The target is a four-helix bundle protein from Bacteroidota, possibly a single domain of it.

Target sequence: MATIQSFEDLKVWQKSRILCNEIFDLITTGKFSKDFALVDQINKSSGSVMDNIAEGFGRMGNKEFINFLTYTYGSALECKSQLYRALDRKYMSKEKSEELFDLIEEIKKMTNALISYLGHSDLKGQKFKVRDNKKG

Starting nanobody, numbered sequentially along the chain: QVQLQESGGGLVQAGGSLRLSCAASGSSVSDYTMDWDRQAPGKQRELVATIYRSGSILYADSVKGRFTISRDNAKNTVYLQMNSLKPEDTAVYYCNAGGGSFNPRRPPYWGQGTQVTVSS

All structures and binding effects here are inferred by computation, and none has been observed experimentally.

Trial 1 makes N103L and R105N in CDR3, where neither original residue holds a steady target contact. Placed in the starting design, the pair shifts predicted binding strongly for the better. Binder Leu103 packs on target Ala113 and Tyr117, while Asn105 grazes target Ile4. Binder Phe102 and Pro104 give up their packing on target Leu114 and Tyr117, respectively. Leucine plausibly suits this nonpolar patch, though neither edit can be credited alone. Both carry forward as the running best.

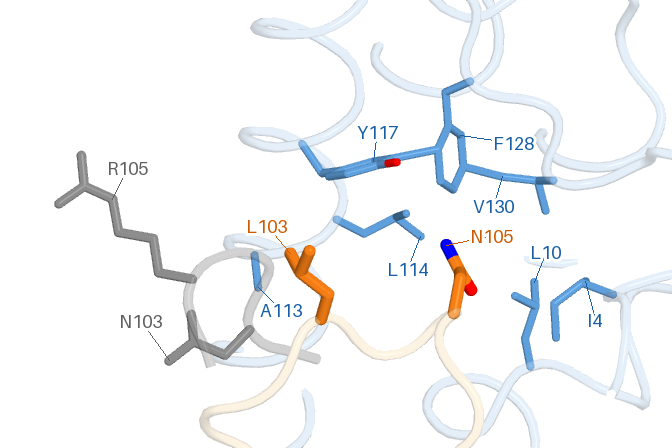
N103L and R105N near target Ile4, Ala113 and Tyr117, with old side chains gray, new ones orange and target residues blue. These views use one predicted model apiece and draw its polar contacts as dashes; the description keeps to bonds found in a majority of the models.

Trial 2 is Y52N in CDR2. The tyrosine packs on target Asp102, Leu103 and Glu106, and hydrogen-bonds to Glu106. With this edit, the binder is expected to fall far short of the running best. No reliable binding geometry emerges, probably because a small polar side chain cannot replace the ring's nonpolar surface.

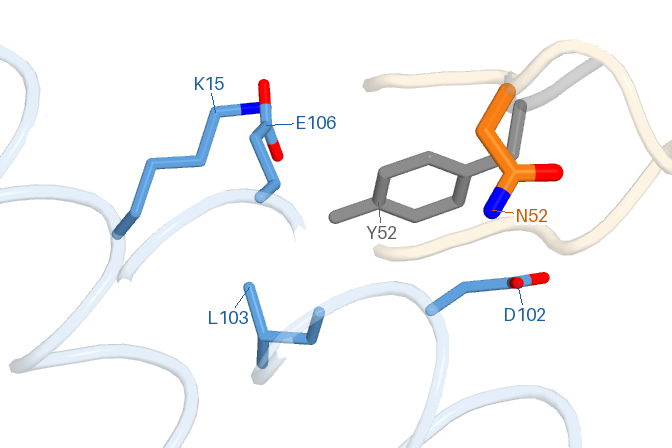
Y52N with target Lys15, Asp102, Leu103 and Glu106.

Trial 3 tries G100Y at a CDR3 glycine that skims target Glu106, Lys109 and Met110. What this does to modelled binding is reduce it. Tyr100 packs on target Lys109, and binder Pro107 reaches target Met1, so the contacts do not explain the decline.

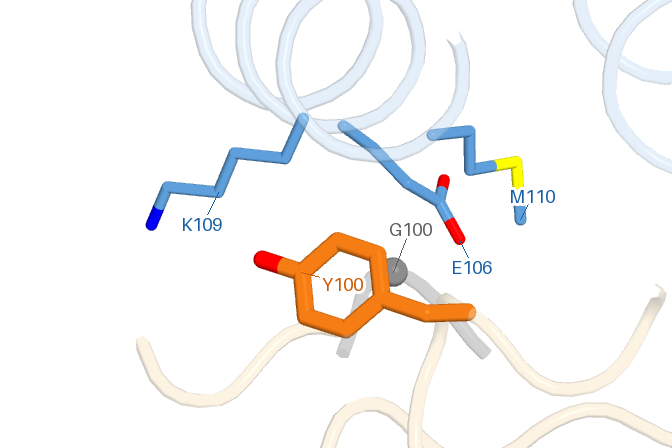
G100Y beside target Glu106, Lys109 and Met110.

Trial 4, R106N, replaces a CDR3 arginine with no lasting target contact. In the running best, it shifts predicted binding favorably. Asn106 packs on target Met1, and framework Arg45 gains a hydrogen bond to the backbone of target Asp9. A compact, neutral residue may settle more easily against the target's N-terminus. The edit is kept.

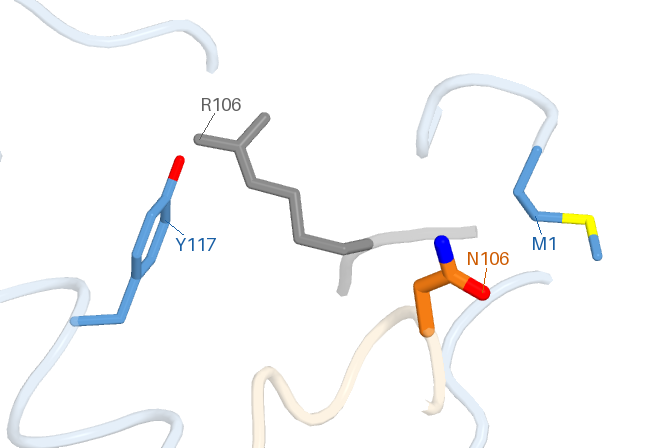
R106N with target Met1 and Tyr117.

Trial 5 pairs Y59T in CDR2 with S101G in CDR3. The tyrosine lightly touches target Ile18 and Glu22, and the serine brushes target Ala113. As long as both are included, the binder should greatly underperform the running best, by prediction. Neither replacement holds a contact. Binder Phe102 gains packing on target Ala113, Leu114 and Tyr117, but Arg45 loses its bond, Tyr52 leaves target Leu103, and Leu58 leaves target Glu22. Either edit might be loosening the loops.

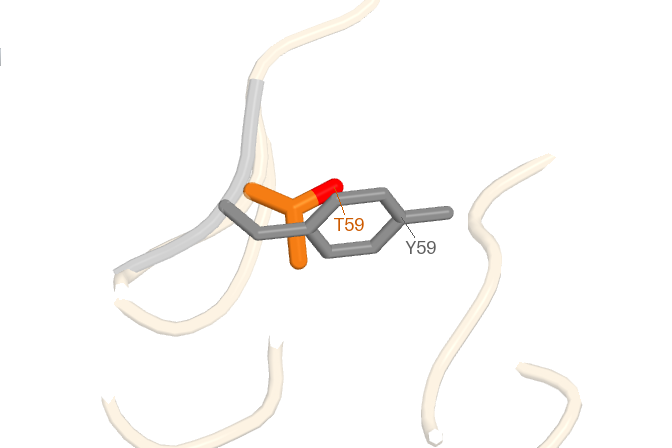
Y59T, with no target residue near enough to draw.

Trial 6 combines T33M in CDR1 with S56Y in CDR2. Thr33 grazes target Lys15 and Glu106, while Ser56 packs on target Glu99 and Asp102 and hydrogen-bonds to the latter. The computed effect is a large reduction in binding. Met33 packs on target Lys15 and Leu103, and Tyr56 keeps only Glu99. The nanobody shifts, gaining a salt bridge from its Arg53 to target Asp102 but losing Leu47's packing on target Lys15. The added bulk may force that move.

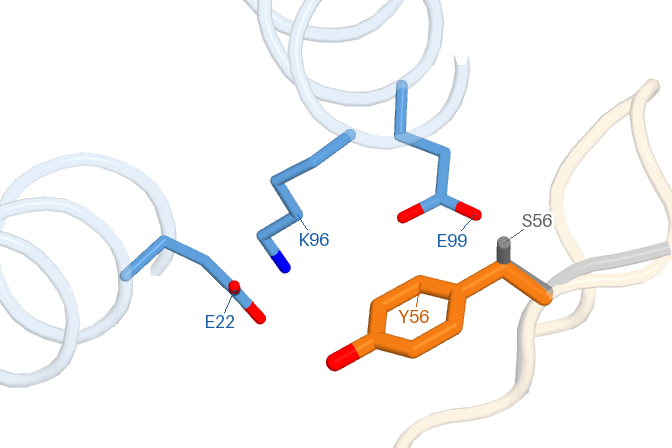
S56Y with target Glu22, Lys96 and Glu99.

Trial 7 is N105K, at a CDR3 asparagine that now rests on target Ile4. It moves predicted binding sharply in the unfavorable direction. The lysine finds no steady partner, and the binder's Arg45 bond and Leu58 contact with target Glu22 disappear. Since the original arginine also went unpaired, long cationic side chains seem ill suited here.

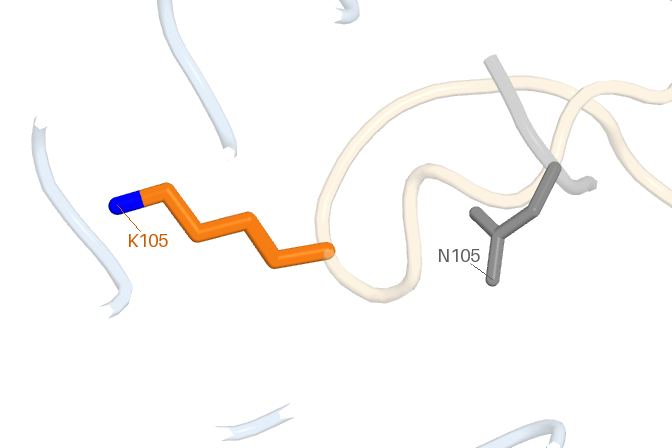
N105K, with no target residue within drawing range.

Trial 8 makes S56I and F102D. Ser56 has its contacts with target Glu99 and Asp102, and CDR3's Phe102 just reaches target Ala113. With these included, the binder is expected to trail the running best by a wide margin. Ile56 packs on target Asp102 but cannot hydrogen-bond to it. The new aspartate packs on target Leu10 and Lys11 and bonds to the backbone of Lys11 and Val12. Both replacements of Ser56 forfeit its hydrogen bond, which suggests it matters, although neither was tested alone.

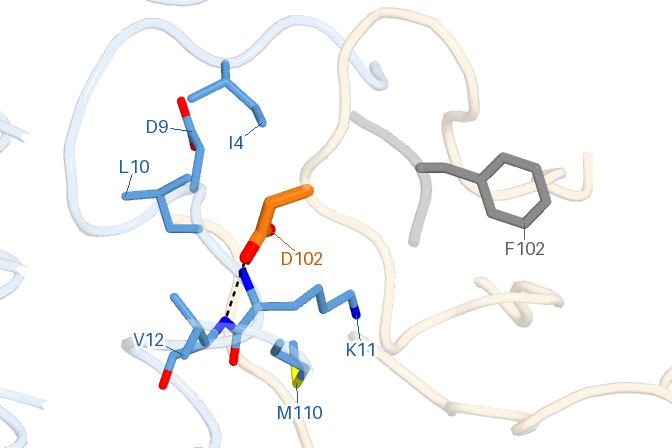
F102D near target Asp9, Leu10, Lys11 and Val12.

Trial 9 brings I57T in CDR2 and P104I in CDR3. Ile57 skims target Glu99, while Pro104 at this stage packs on target Leu114 and shares a backbone hydrogen bond with target Lys11. What the pair does to modelled binding is essentially nothing. Thr57 still skims Glu99. Ile104 bonds backbone to backbone with target Asp9 and packs on Asp9, Lys11 and Gln14. Binder Phe102 takes over the Lys11 bond, while binder Leu103 leaves target Tyr117 and Arg45 loses its bond. Gains and losses apparently cancel, and the running best stands.

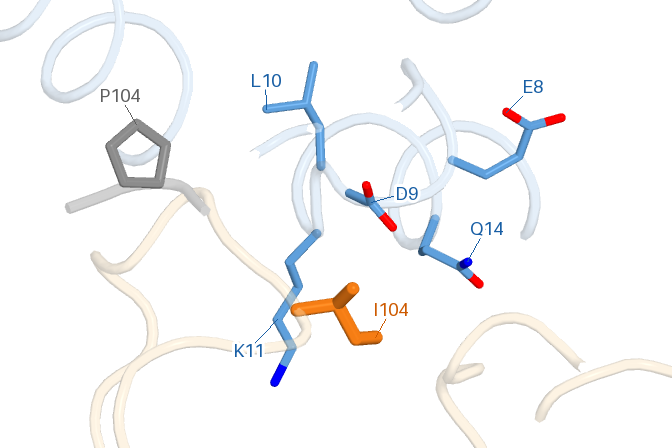
P104I near target Asp9, Lys11 and Gln14.

Trial 10, S101M, changes the CDR3 serine that brushes target Ala113. It shifts predicted binding unfavorably. Met101 packs on target Met110, but binder Arg45 lets go of target Asp9. Perhaps the new contact requires a costly loop adjustment.

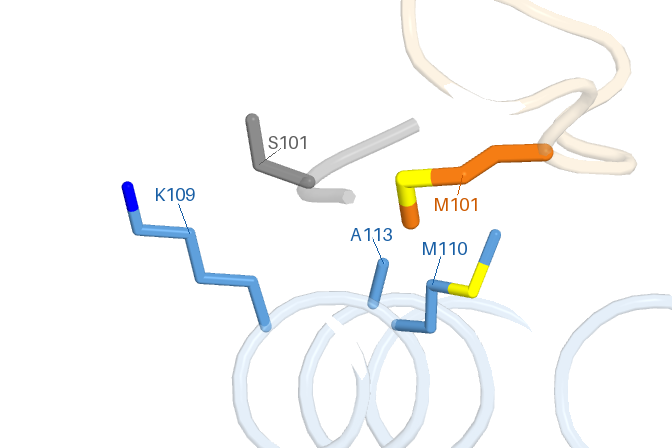
S101M beside target Lys109, Met110 and Ala113.

Trial 11 joins L58E in CDR2 to N96Y in CDR3. Leu58 packs on target Glu22 and Leu103, and Asn96 lightly touches target Lys11. Carrying both, the binder is predicted to do much worse than the running best. It cannot be placed on the target with confidence. Glutamate would put like charge beside Glu22 and remove nonpolar packing, though the bulky tyrosine could also be responsible.

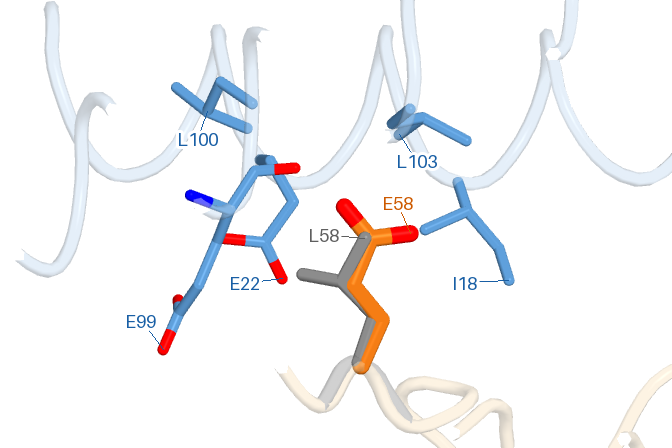
L58E with target Ile18, Glu22, Glu99 and Leu103.

Trial 12 edits only the asparagine beside target Lys11, with N96Q. Computed binding is reduced. Gln96 hydrogen-bonds to Lys11, while binder Arg45 loses its bond to target Asp9. The longer side chain may fit less comfortably, but the contacts leave the cause unclear.

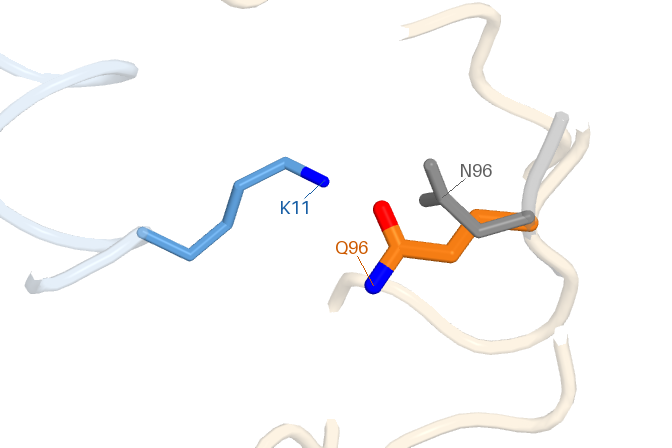
N96Q next to target Lys11.

Trial 13 makes Y52F and N106R. Tyr52 lies on target Asp102, Leu103 and Glu106, bonding to the last, and Asn106 rests on target Met1. Together the edits shift predicted binding strongly for the worse. Phe52 keeps the packing without the hydrogen bond, Arg106 has no steady contact, and binder Thr50 and Arg45 lose their bonds to target Lys15 and Asp9. Undoing trial 4 probably contributes, so the missing hydroxyl cannot simply be blamed.

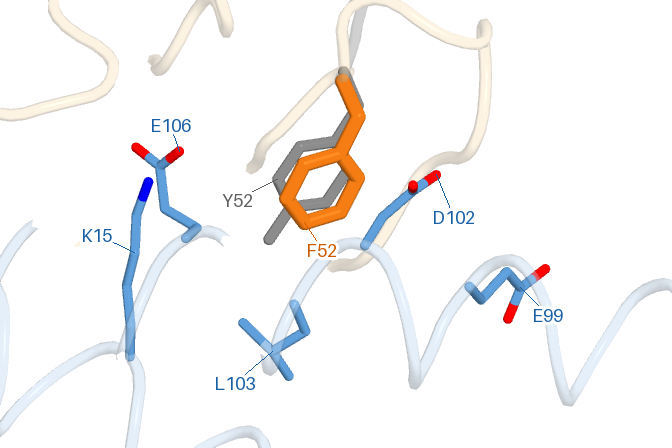
Y52F with target Lys15, Asp102, Leu103 and Glu106.

Trial 14 is T50E, at a CDR2 threonine that hydrogen-bonds to target Lys15. With it, the binder is expected to lag far behind the running best. No dependable pose is found. Binder Asp35 already pairs with Lys15 and sits near target Glu106, so another acid may add crowding and repulsion.

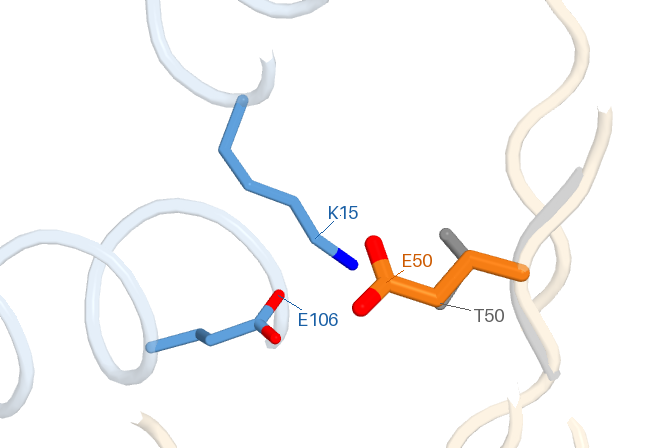
T50E near target Lys15 and Glu106.

Trial 15, L58F, returns to the leucine packed on target Glu22 and Leu103. The modelled effect is a steep drop in binding. Again the complex has no trustworthy arrangement. Phenylalanine is also hydrophobic, so this site likely demands leucine's size and shape as well.

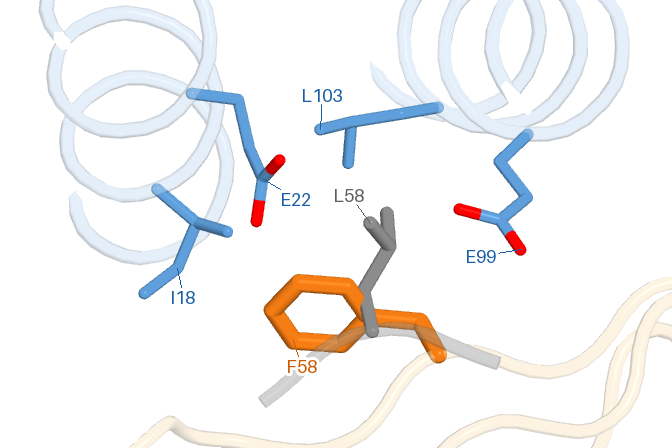
L58F with target Ile18, Glu22, Glu99 and Leu103.

Trial 16 combines Y52L and G100E. Tyr52 has its packing on target Asp102, Leu103 and Glu106 and its bond to Glu106, while Gly100 grazes target Lys109 and Met110. Placed in the running best, the pair shifts predicted binding favorably. Leu52 still packs on target Asp102 and Leu103, and binder Thr33 takes over packing and hydrogen bonding with Glu106. Binder Asp35 no longer sits close to that like charge. Glu100 packs on target Lys109 and adds a salt bridge, which tyrosine could not offer. Either edit or both may account for the gain, and both are kept.

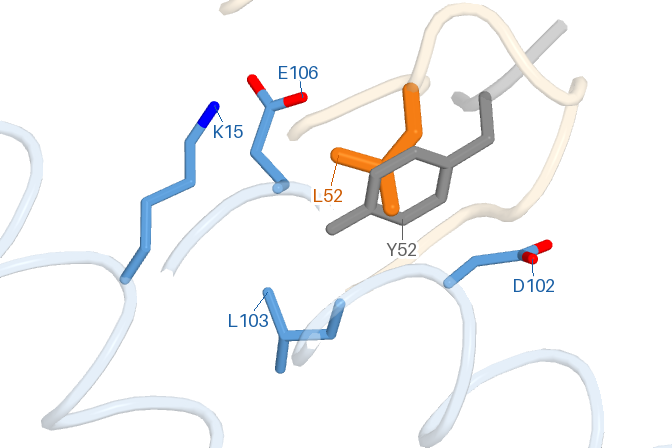
Y52L with target Lys15, Asp102, Leu103 and Glu106.

The best design overall carries Y52L, G100E, N103L, R105N and R106N. It has a confidently modelled interface and is predicted to bind far better than the start.

Final sequence: QVQLQESGGGLVQAGGSLRLSCAASGSSVSDYTMDWDRQAPGKQRELVATILRSGSILYADSVKGRFTISRDNAKNTVYLQMNSLKPEDTAVYYCNAGGESFLPNNPPYWGQGTQVTVSS

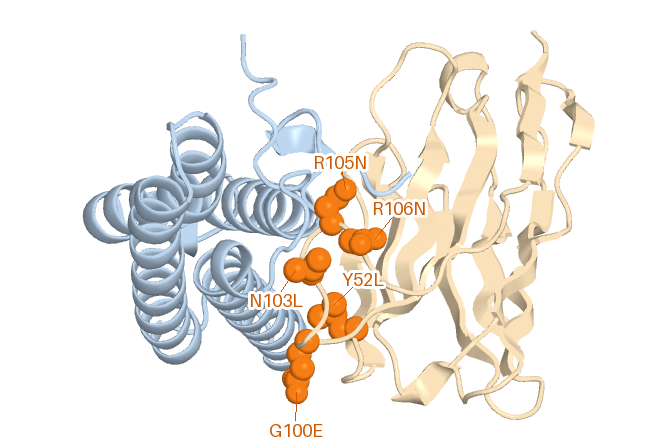
The final complex, with the target pale blue, the binder pale orange and the changed side chains as orange spheres.

For this target, the predictions favor meeting its charges with well-placed partners. Binder Asp35 and Asp37 pair with target Lys11, Asp35 also with Lys15, and Glu100 with Lys109, while binder Lys64 bridges target Glu22 and Asp25. Small hydroxyl residues serve the other acids, with binder Ser54 and Ser56 bonding to target Asp102 and Thr33 to Glu106.

The favored packing comes from leucines: binder Leu47 on target Gln14, Lys15 and Ile18, Leu52 on Asp102 and Leu103, and Leu58 on Ile18, Glu22 and Leu103. In CDR3, the predictions prefer neutral asparagines at 105 and 106, alongside Leu103, although none of these three holds a steady contact in the final model.

They argue against asparagine at binder position 52, glutamate at 50, an aromatic or probably an acid at 58, and long positive side chains at 105 and 106. Tyrosine at 100, methionine at 101 and glutamine at 96 each add a contact yet lower predicted binding, so a new contact is not enough reason to keep an edit.